Researcher: Let's set out the two sequences before discussing any position.

Target, DUF86 domain-containing protein: MTSPRERRSAREYLADMREAVHAARSFTTGVTFDEFRKNREKQYAVTHALEVIGEAAKQVPASVRDEYPDIPWRDIIGMRDRLIHGYFSINIERLWNTVRDDLPGLEERLGKK
Binder, an antibody Fv with heavy and light variable domains: VH: QVQLQQPGAELVKPGASVKLSCKASGYTFTDYQMNWVKQRPGQGLEWIGNIYPLSGSTNYNERFKSKATLTVDTSSSTAYMQLSSLTSDDSAVYYCARGDLFGYGLDYWGQGTLVTVSA VL: EIVMTQAAPSVPVTPGESVSISCRSSKSLQSSRGDSFLYWFLQRPGQSPQLLIYRASNRASGVPDRFSGSGSGTAFTLRISRVEAEDVGVYYCLQTLERPLTFGAGTKLELK

Modeller: Antibody residues are numbered straight along each chain as shown, and I mark them heavy or light. The structures and the outcomes alike are computed; nothing here has been tested at the bench.

Researcher: What does the site look like?

Modeller: It is mostly helical and rich in charge. In the model, the heavy chain covers the target's Pro72 to Arg82, Arg94, and part of the stretch from Asp101 to Leu106. The light chain covers the target's His22 and Arg25, and much of Arg100 to Arg109. Acidic and basic patches sit side by side, with small nonpolar spots around the target's Pro72, Ile76, Pro104 and Leu106.

Researcher: Start with the first light-chain CDR. True or false: methionine in place of light Arg33 would boost the binder's predicted affinity for the target.

Modeller: False; predicted affinity goes down, by a large margin, and the parent sequence stays. Light Arg33 forms a salt bridge with the target's Glu107 and a hydrogen bond to His22, while lying close to the like-charged Arg25. With methionine the model finds no binding pose it trusts, so there are no new contacts to read. Methionine has no charge to offer Glu107, which probably matters here.

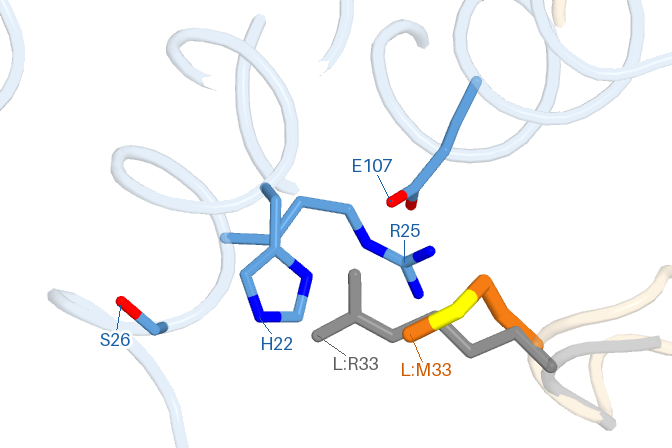
Methionine in place of light Arg33, with the old side chain in gray, the new one in orange and the target's His22, Arg25, Ser26 and Glu107 in blue. In every panel, a dashed line is a polar contact in that particular model; the text counts only contacts that most of the models share.

Researcher: Evaluate the effect of isoleucine in place of light Phe37, in the same loop, on the predicted affinity.

Modeller: Predicted affinity decreases, again by a large margin, so phenylalanine is kept. Its ring rests against the target's Pro104, Gly105 and Glu108. The mutant has no reliable pose. Isoleucine is nonpolar too, but smaller and not aromatic, so the likely loss is the broad, flat surface of the ring.

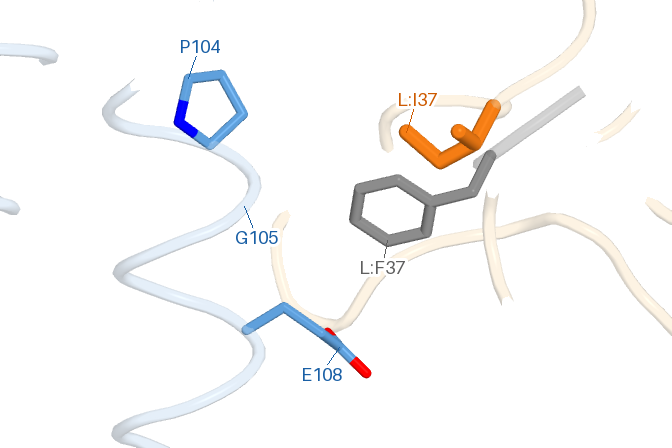
Isoleucine in place of light Phe37, with the target's Pro104, Gly105 and Glu108.

Researcher: Now a double mutant: aspartate in place of light Ser31 and threonine in place of light Asp35. Does it make this a weaker binder, as predicted?

Modeller: Yes, far weaker by prediction, and neither change is carried forward. In the parent sequence, light Ser31 only grazes the target's Glu108, while light Asp35 forms a salt bridge with Arg25, despite having Glu107 nearby. The mutant's placement is too uncertain to interpret. Threonine cannot replace the charge that pairs with Arg25, and aspartate adds a negative charge near Glu108. Either could hurt, and the pair cannot be separated.

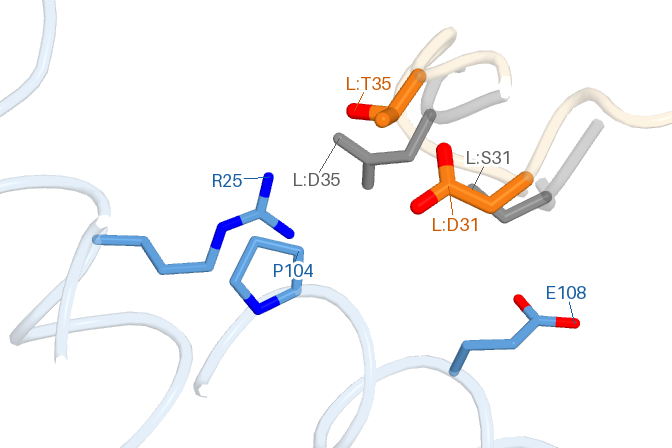
Aspartate in place of light Ser31 and threonine in place of light Asp35, with the target's Arg25, Pro104 and Glu108.

Researcher: Over to the third heavy-chain CDR. True or false: tyrosine in place of heavy Phe102 would boost predicted affinity.

Modeller: False; predicted affinity goes down, and far down. The parent sequence is unchanged. Heavy Phe102 sits among the target's Pro72, Ile76, Asp102, Gly105 and Leu106, and its backbone hydrogen-bonds to Asp102. The model cannot place the mutant with confidence. Tyrosine keeps the ring but adds a polar hydroxyl, which may suit these largely nonpolar surroundings less well.

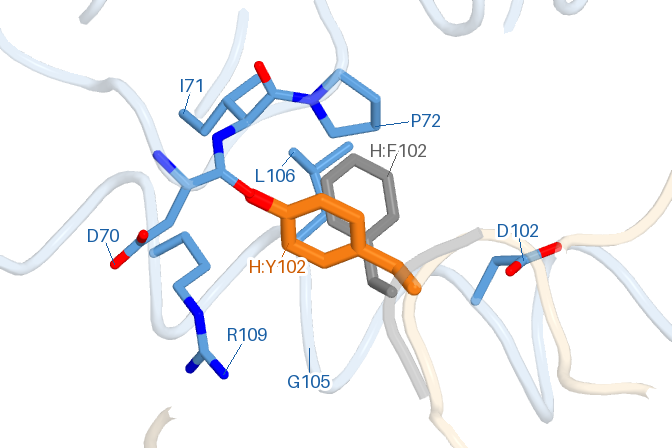
Tyrosine in place of heavy Phe102, with target residues including Pro72, Asp102, Gly105 and Leu106.

Researcher: Evaluate the effect of two heavy-chain changes together: tyrosine in place of Leu54, in the second CDR, and glutamine in place of Gly105, in the third.

Modeller: Predicted affinity increases, plainly, and both changes join the parent sequence. Heavy Leu54 touches the target's Asp75; heavy Tyr54 reaches Gly78 and Arg82 instead. Heavy Gly105 has no steady contact, and Gln105 makes only a slight one with the target's Asp101. Heavy Ser57 also gains a hydrogen bond to Arg74, while heavy Phe102 loses its contact with Gly105. The larger tyrosine contact is a plausible source of the gain, but the two changes were not modelled apart.

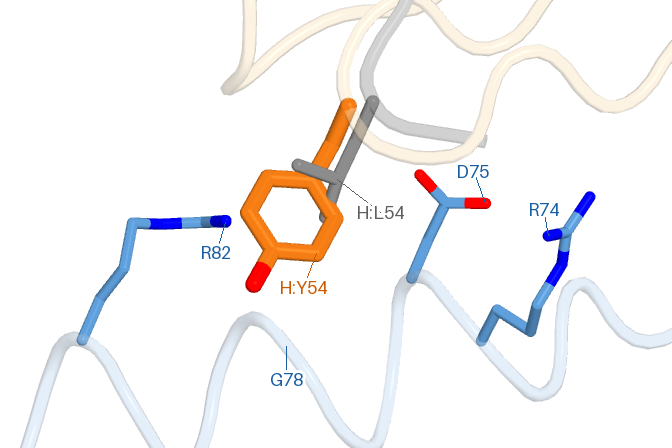
Tyrosine in place of heavy Leu54, with the target's Arg74, Asp75, Gly78 and Arg82.

Researcher: Next, histidine in place of heavy Ser55, beside that tyrosine, with tyrosine in place of heavy Leu101. Is this mutant predicted to be a weaker binder?

Modeller: Yes, far weaker in the prediction, so both residues stay as they were. Heavy Ser55 lies against the target's Arg74 and hydrogen-bonds to Asp75, with further backbone hydrogen bonds to both. Heavy Leu101 holds Asp102 through its backbone. No dependable pose emerges for the mutant. Both new side chains are bulkier, which may crowd the interface, but the result does not say which one is at fault.

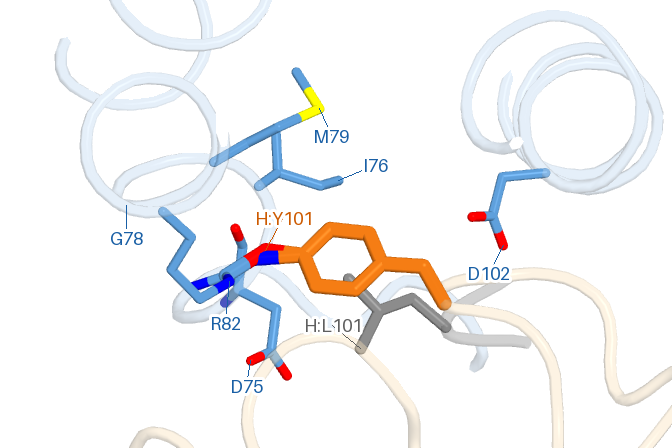
Tyrosine in place of heavy Leu101, with target residues including Asp75, Ile76, Met79 and Asp102.

Researcher: True or false: isoleucine in place of light Ser31 would boost predicted affinity.

Modeller: False; predicted affinity goes down sharply, and serine stays. Here the pose holds, and isoleucine still touches the target's Glu108, as serine does. Elsewhere, light Phe37 loses its contact with Pro104 and heavy Ser57 its hydrogen bond to Arg74, though heavy Leu101 and Phe102 gain contacts with Asp102 and Gly105. A nonpolar side chain is a poor partner for a charged glutamate, but these contacts do not fully explain so large a drop.

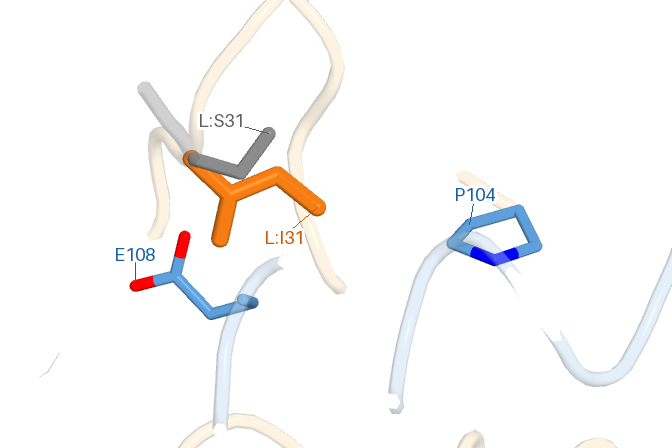
Isoleucine in place of light Ser31, with the target's Pro104 and Glu108.

Researcher: Evaluate the effect of tyrosine in place of light Glu98, in the third light-chain CDR.

Modeller: No discernible effect on predicted affinity, and the parent sequence keeps glutamate. Both side chains only brush the target's Lys112. This position is probably too marginal for the swap to matter, even though it removes a charge opposite to the lysine's.

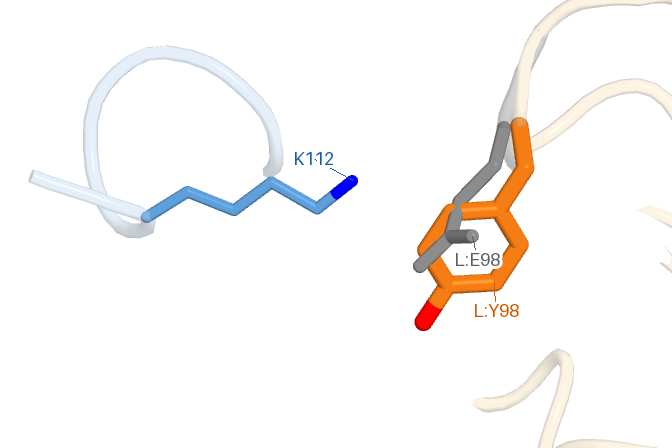
Tyrosine in place of light Glu98, with the target's Lys112.

Researcher: Back to heavy Ser55, with lysine in its place and nothing else altered. Would that make a weaker binder?

Modeller: Yes, much weaker as predicted, so serine remains. It is small enough to sit against the target's Arg74 while hydrogen-bonding to Asp75. The lysine mutant gives no trustworthy pose. Lysine could in principle attract Asp75, but it is long and brings a positive charge up to Arg74, which is the likelier problem.

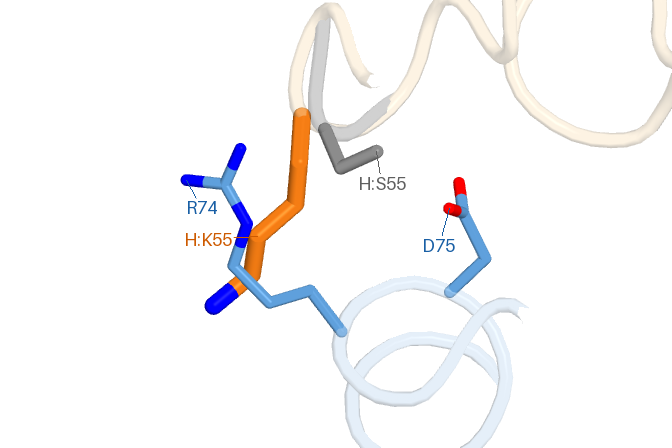
Lysine in place of heavy Ser55, laid onto the earlier design's pose, with the target's Arg74 and Asp75.

Researcher: True or false: aspartate in place of heavy Phe102, together with lysine in place of heavy Gln105, would boost predicted affinity.

Modeller: False; predicted affinity goes down, and the fall is large. Neither change is kept. The parent's Phe102 has its nonpolar contacts with the target's Pro72, Ile76 and Leu106, and Gln105 lightly touches Asp101. The mutant cannot be positioned reliably. Aspartate gives up the ring and puts a negative charge near Asp102, a likely cost; lysine's charge should suit Asp101 better. Still, only the pair was judged.

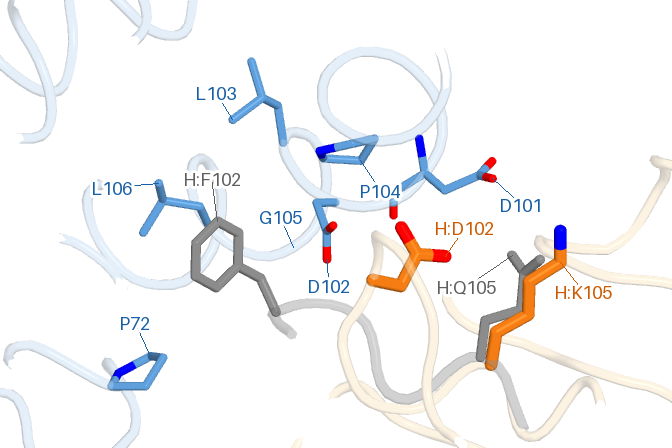
Aspartate in place of heavy Phe102 and lysine in place of heavy Gln105, laid onto the earlier design's pose, with target residues including Pro72, Asp101, Asp102 and Leu106.

Researcher: Evaluate the effect of serine in place of heavy Gly103, next along the same loop.

Modeller: Predicted affinity increases, a plain gain, and serine enters the parent sequence. Glycine has only a glancing contact with the target's Asp102. The serine side chain hydrogen-bonds to the backbone of Asp101, Asp102 and Gly105, and its own backbone bonds to Asp102. Heavy Phe102 also regains contact with Gly105. A small polar group where glycine had no side chain to offer probably accounts for the improvement.

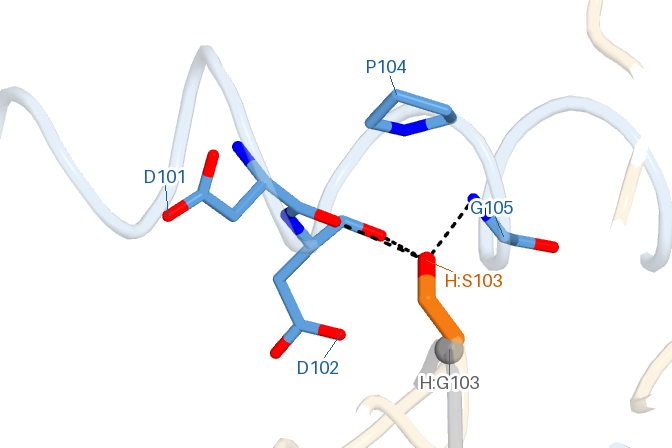
Serine in place of heavy Gly103, with the target's Asp101, Asp102, Pro104 and Gly105.

Researcher: Does asparagine in place of heavy Leu101 make this a weaker binder?

Modeller: No, predicted binding is essentially unchanged, and leucine is retained. The hydrogen bond to the target's Asp102 comes from the backbone at this position and survives the swap. That likely explains the tolerance. Heavy Gln105 gains some contact with Asp101, without a visible benefit.

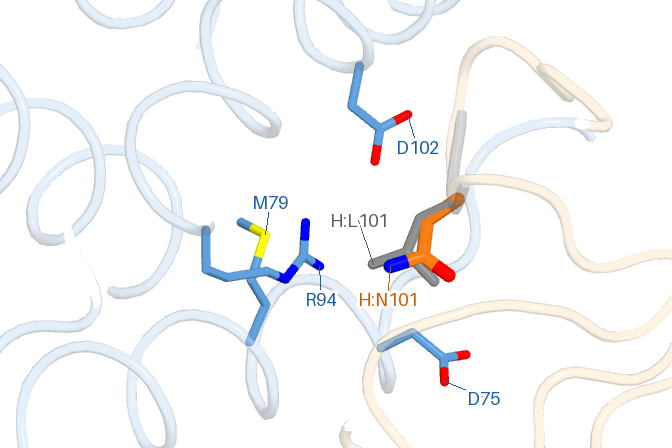
Asparagine in place of heavy Leu101, with the target's Asp75, Met79, Arg94 and Asp102.

Researcher: True or false: arginine in place of heavy Asp31, in the first CDR, plus glutamate in place of heavy Ser103, would boost predicted affinity.

Modeller: False; predicted affinity goes down heavily, and the parent sequence stands. Heavy Asp31 forms salt bridges with the target's Arg82 and Arg94, and Ser103 has the hydrogen bonds just described. The mutant yields no pose worth reading. Arginine would face two arginines, and glutamate would sit near Asp101 and Asp102. Repulsion is a reasonable inference for both, but their shares are unknown.

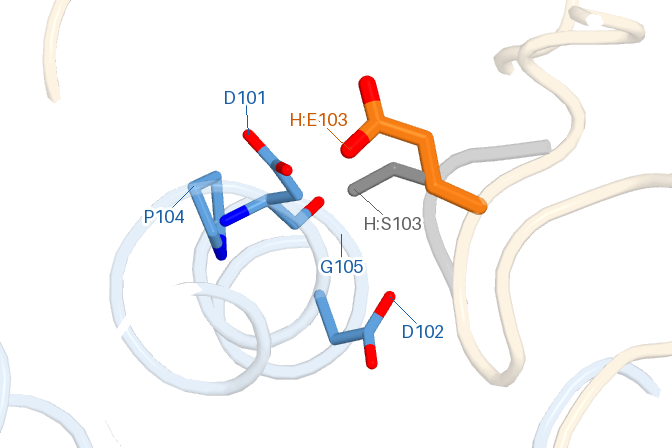
Glutamate in place of heavy Ser103, with the target's Asp101, Asp102, Pro104 and Gly105.

Researcher: Evaluate the effect of asparagine in place of heavy Gln105.

Modeller: Predicted affinity increases, again plainly, and asparagine is carried forward. Glutamine only skims the target's Asp101, whereas the asparagine side chain hydrogen-bonds to that residue's backbone. Heavy Ser103 gains contact with Asp102, and light Tyr54 a hydrogen bond to Asp101. The shorter amide seems to suit this spot better.

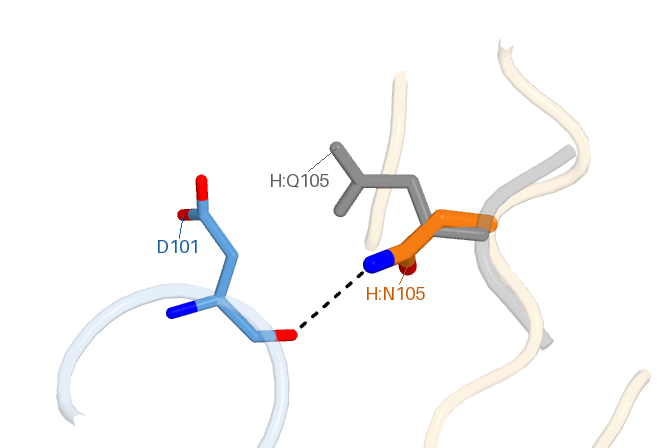
Asparagine in place of heavy Gln105, with the target's Asp101.

Researcher: Try tyrosine in place of heavy Phe102 again, now in this improved parent. Is the mutant a weaker binder?

Modeller: Yes, weaker by prediction, though this time the drop is plain rather than large, and the pose holds. Phenylalanine stays. Tyrosine keeps most of the contacts, including the backbone hydrogen bonds to the target's Asp102 and Arg109, but loses Met79. Heavy Ser103 loses its contact with Asp102, and light Leu97 its backbone hydrogen bond to Arg109. As before, the added hydroxyl is probably unwelcome in a mostly nonpolar setting.

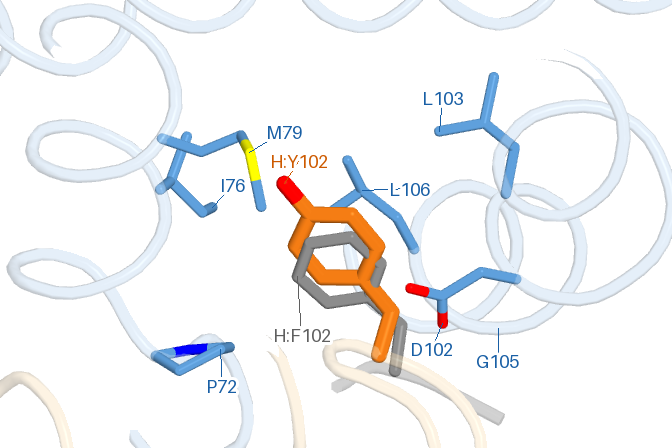
Tyrosine in place of heavy Phe102 in the later parent sequence, with target residues including Pro72, Ile76, Met79 and Leu106.

Researcher: Which sequence stands as the overall best?

Modeller: The parent sequence after the asparagine change. It differs from the start by heavy Tyr54, Ser103 and Asn105, and is predicted to bind far better than the start.

Best design, heavy and light variable domains: VH: QVQLQQPGAELVKPGASVKLSCKASGYTFTDYQMNWVKQRPGQGLEWIGNIYPYSGSTNYNERFKSKATLTVDTSSSTAYMQLSSLTSDDSAVYYCARGDLFSYNLDYWGQGTLVTVSA VL: EIVMTQAAPSVPVTPGESVSISCRSSKSLQSSRGDSFLYWFLQRPGQSPQLLIYRASNRASGVPDRFSGSGSGTAFTLRISRVEAEDVGVYYCLQTLERPLTFGAGTKLELK

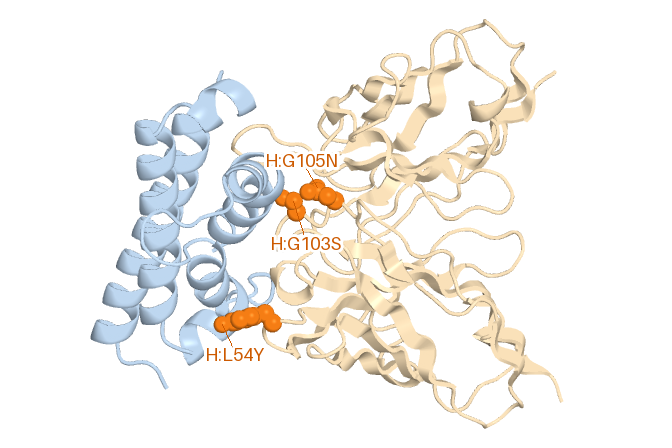
The whole final complex, with the target in pale blue, the binder in pale orange and the side chains that differ from the start as orange spheres.

Researcher: What, then, does this target want from a binder?

Modeller: The predictions favor matching its charges one by one. Light Arg33 should stay basic for the target's Glu107. Acidic residues at light 35 and heavy 31 suit Arg25 and the Arg82/Arg94 pair, although both were altered only alongside another change.

They favor aromatic rings in two places: phenylalanine at light 37, against Pro104 and Gly105, and at heavy 102, where even tyrosine is predicted to be worse in both parents. Tyrosine at heavy 54 looks useful for reaching Gly78 and Arg82, but it arrived with a second change.

Small polar side chains suit the tight spots. Serine at heavy 55 fits beside Arg74 and Asp75, and lysine there is predicted to be costly. Serine at heavy 103 and asparagine at heavy 105 reach the backbone around Asp101 and Asp102. Serine also remains the best choice seen at light 31, near Glu108.

Heavy 101 accepts leucine or asparagine, and light 98 accepts glutamate or tyrosine, so neither side chain seems to carry much of the binding. What to avoid is losing a paired charge, putting like charge against like, or placing bulk where a small residue already fits.